The target is HypA, a bacterial hydrogenase maturation factor that helps deliver nickel to hydrogenases. Its binding site combines a helical surface, a neighbouring stretch of β-strand and a nearby loop.

Target sequence: MHEYAVTKGLIAIAVEEARKAGASKITLIRLVIGDLSTVIDESVQMYFDMLSEGTVAHGSKLEFRRVSARFHCKDCGIEFEKPKIGFDCPKCGKMGMLTDSGKEFYIESMEIE

The binder is an antibody Fv, which starts as: VH: QVQLVQSGAEVKKPGSSVKVSCKASGGSISTFAISWVRQAPGQGLEWMGWIFAVFGSINYAQKFQGRVIITADESSNTAYMELNSLKSEDTAVYYCAKMAFFPLKKSTLRLVLVMDIWGQGTMVTVSS VL: DIVLTQTPLSLPVSLGDQASISCRSSQSLVDSDGNTYLHWYLQKPGQSPKLLIYKASNRDSGVPDRFSGSGSGTDFTLKISRVEAEDLGVYFCSQTLQIRSITFGAGTKLELK

Computed backbone of the complex, before any changes:
Amino acid sequence: MHEYAVTKGLIAIAVEEARKAGASKITLIRLVIGDLSTVIDESVQMYFDMLSEGTVAHGSKLEFRRVSARFHCKDCGIEFEKPKIGFDCPKCGKMGMLTDSGKEFYIESMEIE
Amino acid sequence: QVQLVQSGAEVKKPGSSVKVSCKASGGSISTFAISWVRQAPGQGLEWMGWIFAVFGSINYAQKFQGRVIITADESSNTAYMELNSLKSEDTAVYYCAKMAFFPLKKSTLRLVLVMDIWGQGTMVTVSS
Amino acid sequence: DIVLTQTPLSLPVSLGDQASISCRSSQSLVDSDGNTYLHWYLQKPGQSPKLLIYKASNRDSGVPDRFSGSGSGTDFTLKISRVEAEDLGVYFCSQTLQIRSITFGAGTKLELK
């Protein structure tokens, strides 16, 4: 399961960074996840609750921030958010090109004790 | 502590490709982001992209989009940067660098994407 | 892309002098969280760059307190209170406000008169 591996890695990163900071507990982890990511918040939460047991991350609150997919119109030069239907530039109507926006996944910040 | 050791200097012909390796020790490549930066002789620093391997997160600088491929292999604890369709203007030292969390305040750690540990650099010379 | 303009490009000094290096950004480097994403690196002759200052004013571990960073918004300064021989090299500012478009200033060479 994709979320299993990602959540295991997330915990490993969080625990290691907390250890380097001399923390005894992580209380909150803020995640940034792009809308084009196949990662589902509820699945990450489920695996986090299971896999964090016995670590300083156990009992931490997860906060999820979603980032919209963005497209680029090579004809107009604008960037735009994905429309409901299709990929068409709202200015000129031609097909937009996917940017790297909306593919994010990373730990933005953590609260520690 | 984490150390980054890069592959040796390479001499390449125009039109070919180069793949530079960056082996980590003292930490797993899967637990931090790796950035690639180059420096042409006598010139400044130019960011090429970064990878956060465990998340499958990769970002390329627009200038290199379509020519650069950044990958990581967890089993060998090594990141790679491949640059295709080489030109003489690609002659440079290529660096890998680890990006880091830094404290924002006493109880908060934040991803700042600063490059706190750098490899020794790999000279790539493109000439016919 | 955010353009960083460093001045001067070359700064001749005598040992023991104060030195001041400017970095100007084409747009504010302050994020909505109130943090400033401007950093300073030193590259000594024949070496890889090394982090000196992160988030405008925070010294990296092991960096002497004769180095100080200041500024907010678009105008930033790195000061060296008493230049020592090991301080000679090229200083770069860098921004990470745009995580998909990290940029560097052109560099300021600190060198002996």

Every structure and outcome here is computed, and no statement about binding rests on experiment. Residues prefixed H: or L: belong to the antibody's heavy or light chain, numbered sequentially along each, and unprefixed residues belong to HypA. Each variant is built on and compared with the baseline, the best design so far.

At the start, CDR-H2 lies against the helix carrying Val6, Leu10 and Ile13. CDR-H3 pairs its backbone with the target strand from Glu108 to Ile112, while CDR-L3 reaches Tyr106 and the loop around Asp100.

The first variant is H:S30T + H:S107A. H:Ser30 grazes Ile13, and H:Ser107 makes a backbone hydrogen bond with Ile112. Predicted binding is essentially unchanged, so the baseline stays. Threonine still only brushes Ile13, and alanine keeps the hydrogen bond, which needs no serine hydroxyl.

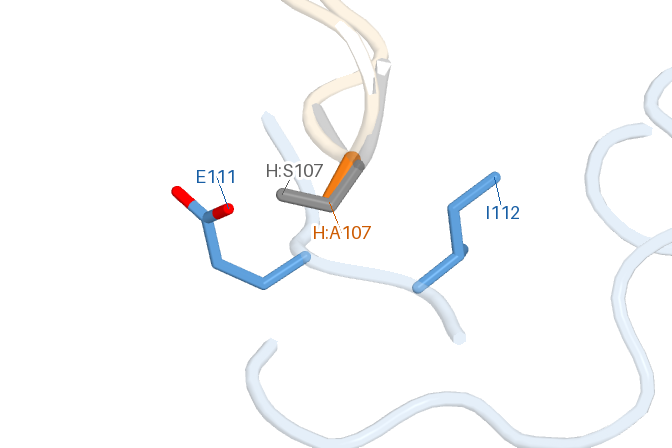
H:S107A beside Glu111 and Ile112, with the old side chain gray, the new one orange and target residues blue. The close-ups each come from a single predicted structure, whose polar contacts are dashed; a bond that most other predictions lack is treated as absent in the text.

In H:K106M + H:L109W, the lysine being replaced has only a glancing contact with Ile112. H:Leu109 nestles among Glu17, Ala21, Met110 and Ile112 and bonds to the Met110 backbone. The variant is a far poorer predicted binder and yields no reliable structure of the complex. Tryptophan may be too bulky for this space between helix and strand, though the methionine could contribute.

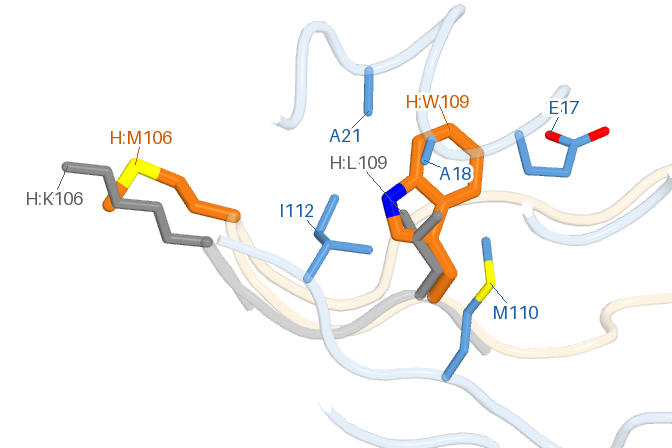
H:L109W and H:K106M with Glu17, Ala21, Met110 and Ile112.

H:T31D + H:L111H replaces a threonine that skims Ile13 and a leucine that rests on Tyr106 while pairing with the Glu108 backbone. It ranks worse, and its placement on the target is uncertain. Both edits put more polar groups beside hydrophobic surface, a plausible cost that cannot be assigned to either alone.

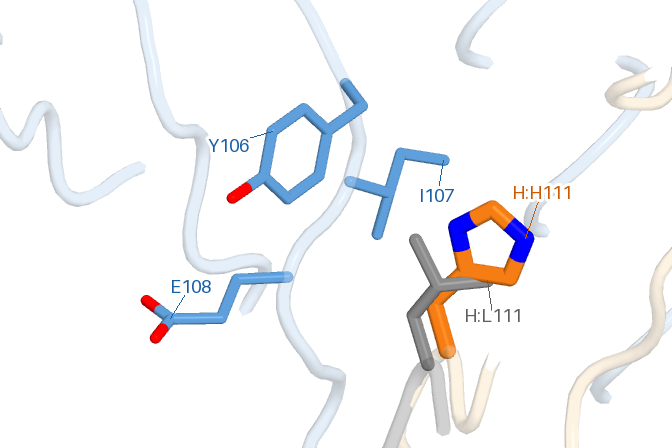
H:L111H near Tyr106, Ile107 and Glu108.

H:T31R + H:F101D revisits the threonine beside Ile13 and removes a phenylalanine lying against Glu17 and Ile107. It ranks level with the baseline and is not kept. H:Arg31 leans on Ile13 and forms a salt bridge with Glu16, whereas H:Asp101 finds no lasting partner. Contacts around CDR-H2 also rearrange, so gains and losses may cancel.

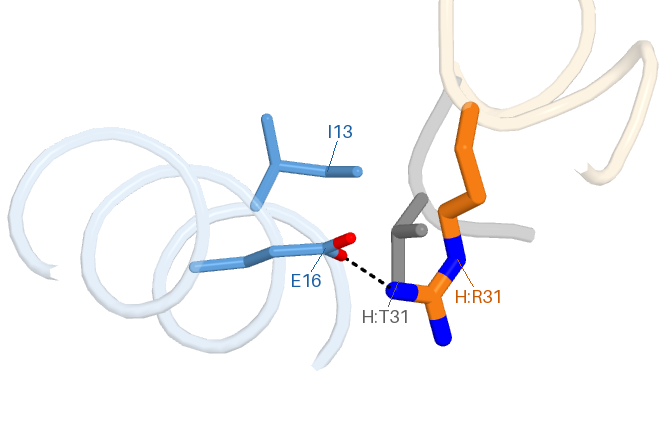
H:T31R with Ile13 and Glu16.

Next comes H:F52Y + H:G56E. H:Phe52 touches Ile13 and Tyr106, and H:Gly56 has no consistent contact. The pair is predicted to boost binding and becomes the baseline. Tyrosine retains the ring's contacts, and the glutamate just reaches His2. These small differences do not clearly explain the gain.

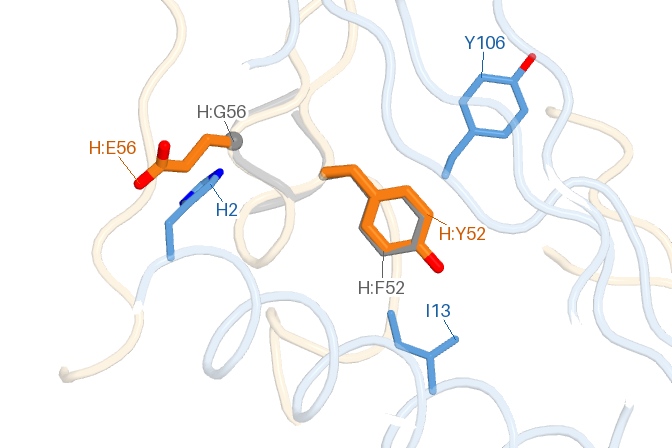
H:F52Y and H:G56E with His2, Ile13 and Tyr106.

H:Y52F + H:L109N removes the new hydroxyl from the ring beside Ile13 and Tyr106 and changes the leucine between helix and strand. This variant ranks worse. H:Phe52 keeps both neighbours, but the antibody shifts, and H:Asn109 bonds to the backbone of Ile112 instead of Met110. H:Ser107 and H:Thr108 lose their hold on the strand. A polar amide probably anchors this largely hydrophobic spot poorly, although the reversion may also matter.

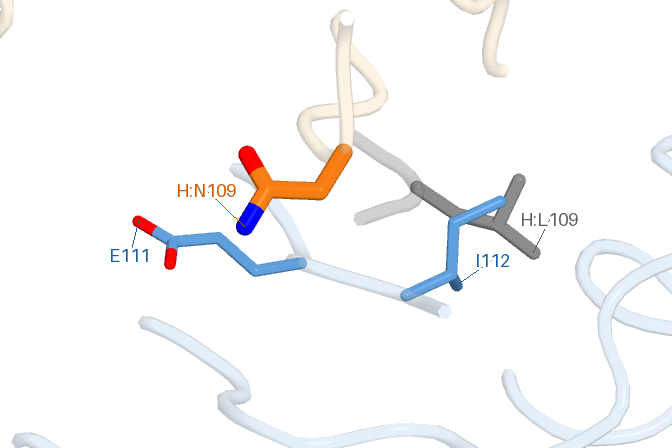
H:L109N near Glu111 and Ile112, with the old binder superimposed on the new pose.

H:I58L + H:K105E alters an isoleucine at the fringe of Asp100 and a lysine with no persistent target contact. The result is a better predicted binder, and both edits are carried forward. Neither new residue settles against HypA, though H:Thr31 now packs against Ile13. An indirect effect on loop shape or overall charge is possible.

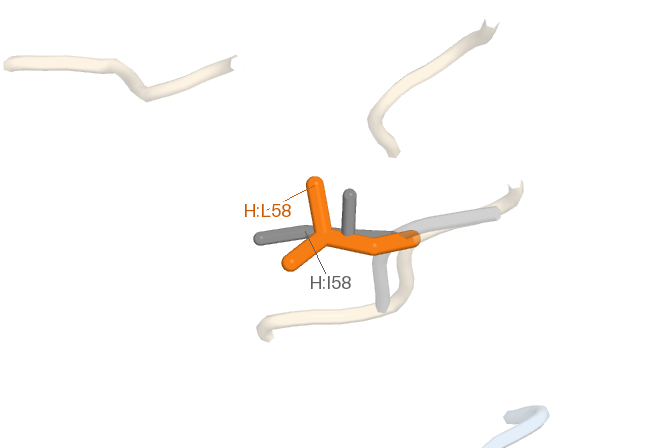
H:I58L, with no target residue close enough to draw.

In H:L111P + L:R100S, the leucine pairs with the Glu108 backbone and the arginine, in this baseline, lies against Ser101. Predicted binding falls sharply, and no dependable pose emerges. Proline lacks an amide hydrogen and restricts the backbone, so it likely disrupts strand pairing. Losing the arginine may add to the cost.

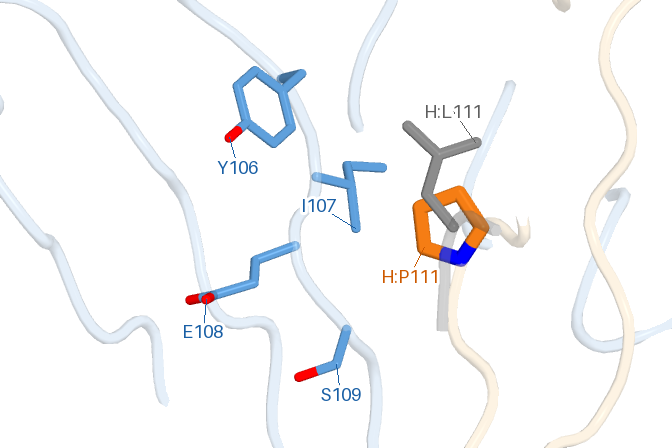
H:L111P beside the target strand from Tyr106 to Ser109.

H:T108R + H:R110Y changes two residues along that strand. H:Thr108 hydrogen-bonds to Glu111, while H:Arg110 touches Ser109 and forms a salt bridge with Glu108. The edits are predicted to diminish binding. H:Arg108 gains a salt bridge with Glu111 but approaches the positive Arg30, and H:Tyr110 keeps only Ser109. The new charge pair apparently fails to repay the lost one and the nearby repulsion.

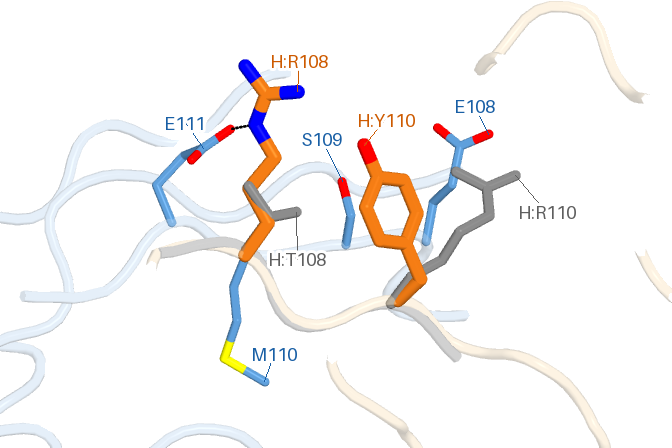
H:T108R and H:R110Y with Glu108, Ser109, Met110 and Glu111.

H:F55Y + H:L111P edits the ring surrounded by Val6, Leu10, Ile13, Phe105 and Tyr106, together with the leucine bonded to Glu108. It ranks far worse, with no trustworthy model of the interface. The proline is shared with the earlier H:L111P variant, again suggesting broken strand pairing, but a hydroxyl in the hydrophobic pocket could also be costly.

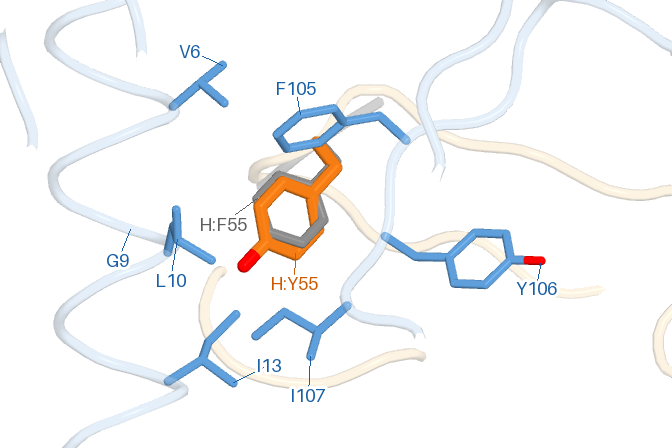
H:F55Y among Val6, Leu10, Ile13, Phe105 and Tyr106.

H:S57Y + H:L109V replaces a serine bonded to the Phe105 backbone and shortens the leucine spanning helix and strand. Predicted binding holds about steady, and the baseline is retained. H:Val109 keeps its backbone bond and touches Met110 and Ile112, but no longer reaches Glu17 or Ala21. H:Tyr57 spreads over Lys103, Glu104 and Tyr106. Either valine is adequate or the tyrosine makes up for it.

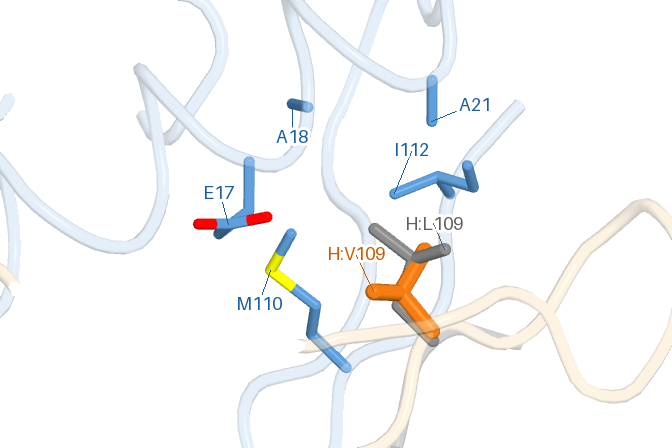
H:L109V with Glu17, Ala21, Met110 and Ile112.

H:Y52K + L:I99D puts charges in place of two residues that touch Tyr106, the tyrosine also meeting Ile13. It is a poorer predicted binder. H:Lys52 keeps only Tyr106, L:Asp99 loses contact, and H:Ser57 lets go of Phase105's backbone. L:Arg100 gains a salt bridge with Asp100, which seemingly cannot offset the reduced hydrophobic cover.

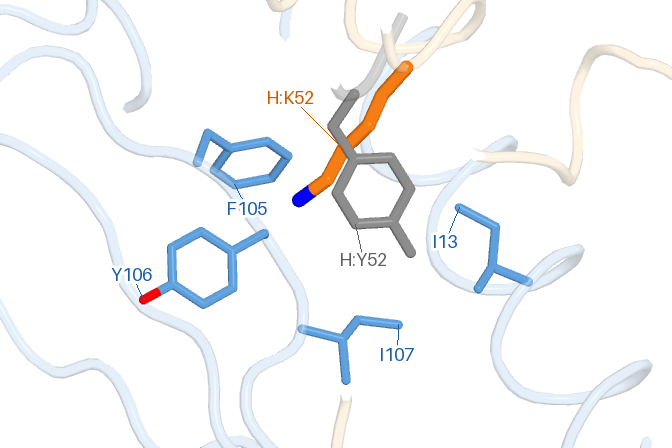
H:Y52K near Ile13, Phe105, Tyr106 and Ile107.

H:F32L + H:A33M changes two CDR-H1 residues, neither in steady contact with HypA. The variant is a far better predicted binder and becomes the baseline. The new side chains also stay off the target, but H:Phe102 now packs against Glu17, Ile107 and Met110, while H:Phe101 leaves Glu17 and H:Ser57 leaves Phe105. The edits probably reshape the support beneath CDR-H3, presenting a different ring to the target. Their separate roles are unknown.

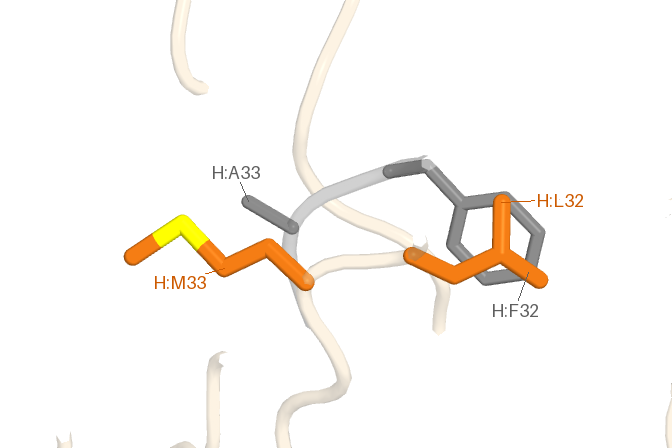
H:F32L and H:A33M, with no target residue near enough to show.

In H:F55I + H:S107Y, the phenylalanine sits among Val6, Leu10, Ile13 and Phe105, and the serine pairs with the Ile112 backbone. The ranking is far worse. H:Tyr107 keeps that bond and adds packing on Ile112. H:Ile55 gains Gly9 and Tyr106 but loses Val6, and H:Phe102 loses its new contacts. A branched side chain may fill the pocket less well than a flat ring, though the tyrosine is not ruled out.

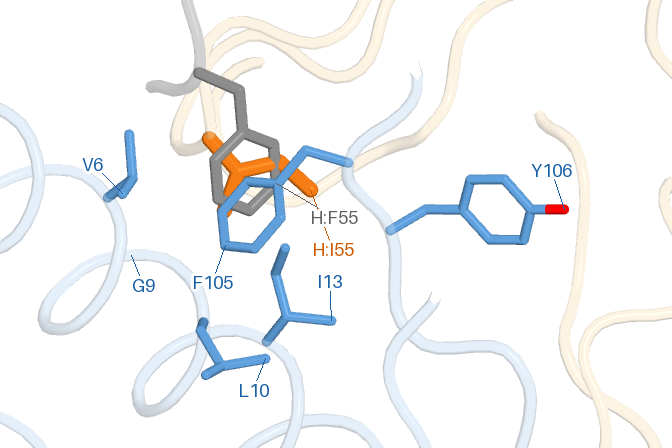
H:F55I with Val6, Gly9, Leu10, Ile13, Phe105 and Tyr106.

H:F55Y + H:L104Y adds a hydroxyl to the same pocket ring and enlarges a leucine resting on Ile112. It is predicted to diminish binding greatly. H:Tyr55 hydrogen-bonds to the Leu10 backbone, the pose shifts, H:Tyr104 makes no stable contact, and H:Phe102 again disengages. Accommodating the hydroxyl may displace the antibody, and the lost Ile112 contact may compound this.

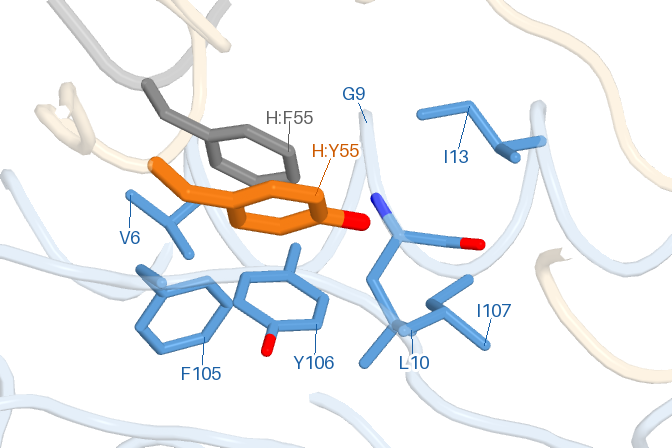
H:F55Y with Val6, Leu10, Ile13, Phe105 and Tyr106.

H:F55V + L:R100Y shrinks the pocket residue and replaces an arginine that now forms a salt bridge with Glu79, hydrogen-bonds to Thr99 and touches Asp100 and Ser101. This is a much poorer predicted binder. H:Val55 meets Gly9, Leu10 and Phe105 but misses Val6 and Ile13, and L:Tyr100 retains only Ser101. H:Phe102 also leaves Glu17 and Ile107. An underfilled pocket and the missing polar contacts are both likely costs.

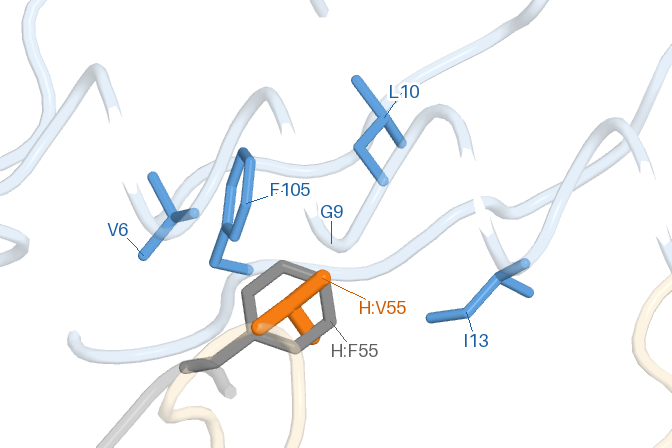
H:F55V with Val6, Gly9, Leu10, Ile13 and Phe105.

H:N59H + H:L109Y changes an asparagine that brushes Asp100 and the leucine lodged among Glu17, Ala21, Met110 and Ile112. It ranks far worse. H:His59 packs against Asp100 and Glu104. H:Tyr109 keeps its backbone bond but no longer packs on Glu17 or Met110, and H:Phe101 displaces H:Phe102 at Glu17 and Ile107. As with tryptophan, a large ring may crowd this site, although the histidine's part is unresolved.

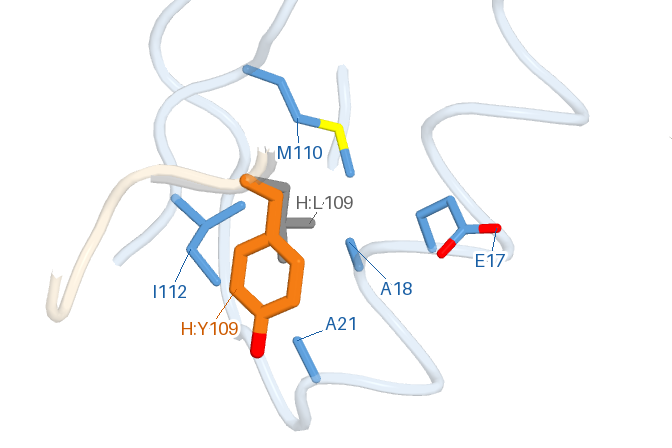
H:L109Y with Glu17, Ala21, Met110 and Ile112.

The best design overall is the H:F32L + H:A33M variant, which also carries H:F52Y + H:G56E and H:I58L + H:K105E. It is a far better predicted binder than the starting antibody, with a confidently modelled interface.

Final sequence: VH: QVQLVQSGAEVKKPGSSVKVSCKASGGSISTLMISWVRQAPGQGLEWMGWIYAVFESLNYAQKFQGRVIITADESSNTAYMELNSLKSEDTAVYYCAKMAFFPLEKSTLRLVLVMDIWGQGTMVTVSS VL: DIVLTQTPLSLPVSLGDQASISCRSSQSLVDSDGNTYLHWYLQKPGQSPKLLIYKASNRDSGVPDRFSGSGSGTDFTLKISRVEAEDLGVYFCSQTLQIRSITFGAGTKLELK

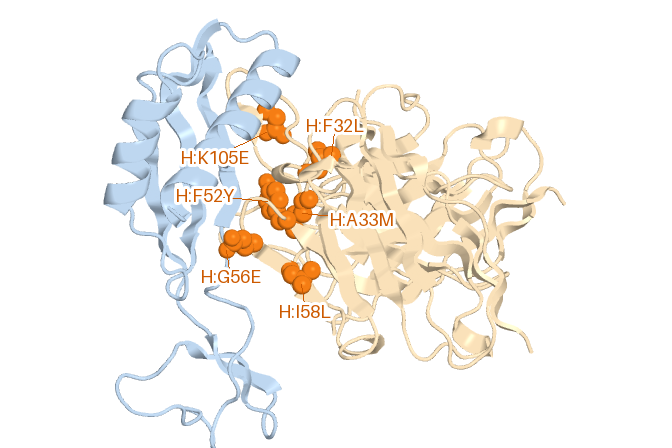
The whole final complex, with HypA pale blue, the antibody pale orange and side chains that differ from the start as orange spheres.

The predictions favor hydrophobic anchors of the right size alongside an intact backbone pairing, with the caveat that every edit was tested with a partner. The pocket formed by Val6, Leu10, Ile13 and Phe105 suits phenylalanine at H:55, and variants with tyrosine, isoleucine or valine there all rank far worse. An aromatic ring at H:52 covers Ile13. The space between Ala21, Met110 and Ile112 suits leucine at H:109 and may tolerate valine, but disfavors large rings and asparagine.

Along the strand, the models favor keeping the backbone bonds from H:107, H:109 and H:111 to Ile112, Met110 and Glu108, with leucine rather than proline or histidine at H:111. Threonine at H:108 serves Glu111 without adding positive charge near Arg30, and arginine at L:100 complements Glu79 and the Thr99 to Ser101 loop. Added salt bridges do not appear to outweigh lost packing. Finally, the predictions favor H:Phe102 lying against Glu17, Ile107 and Met110, an arrangement that appears with Leu and Met at H:32 and H:33. Residues that support the binding loops deserve as much attention as those that touch HypA.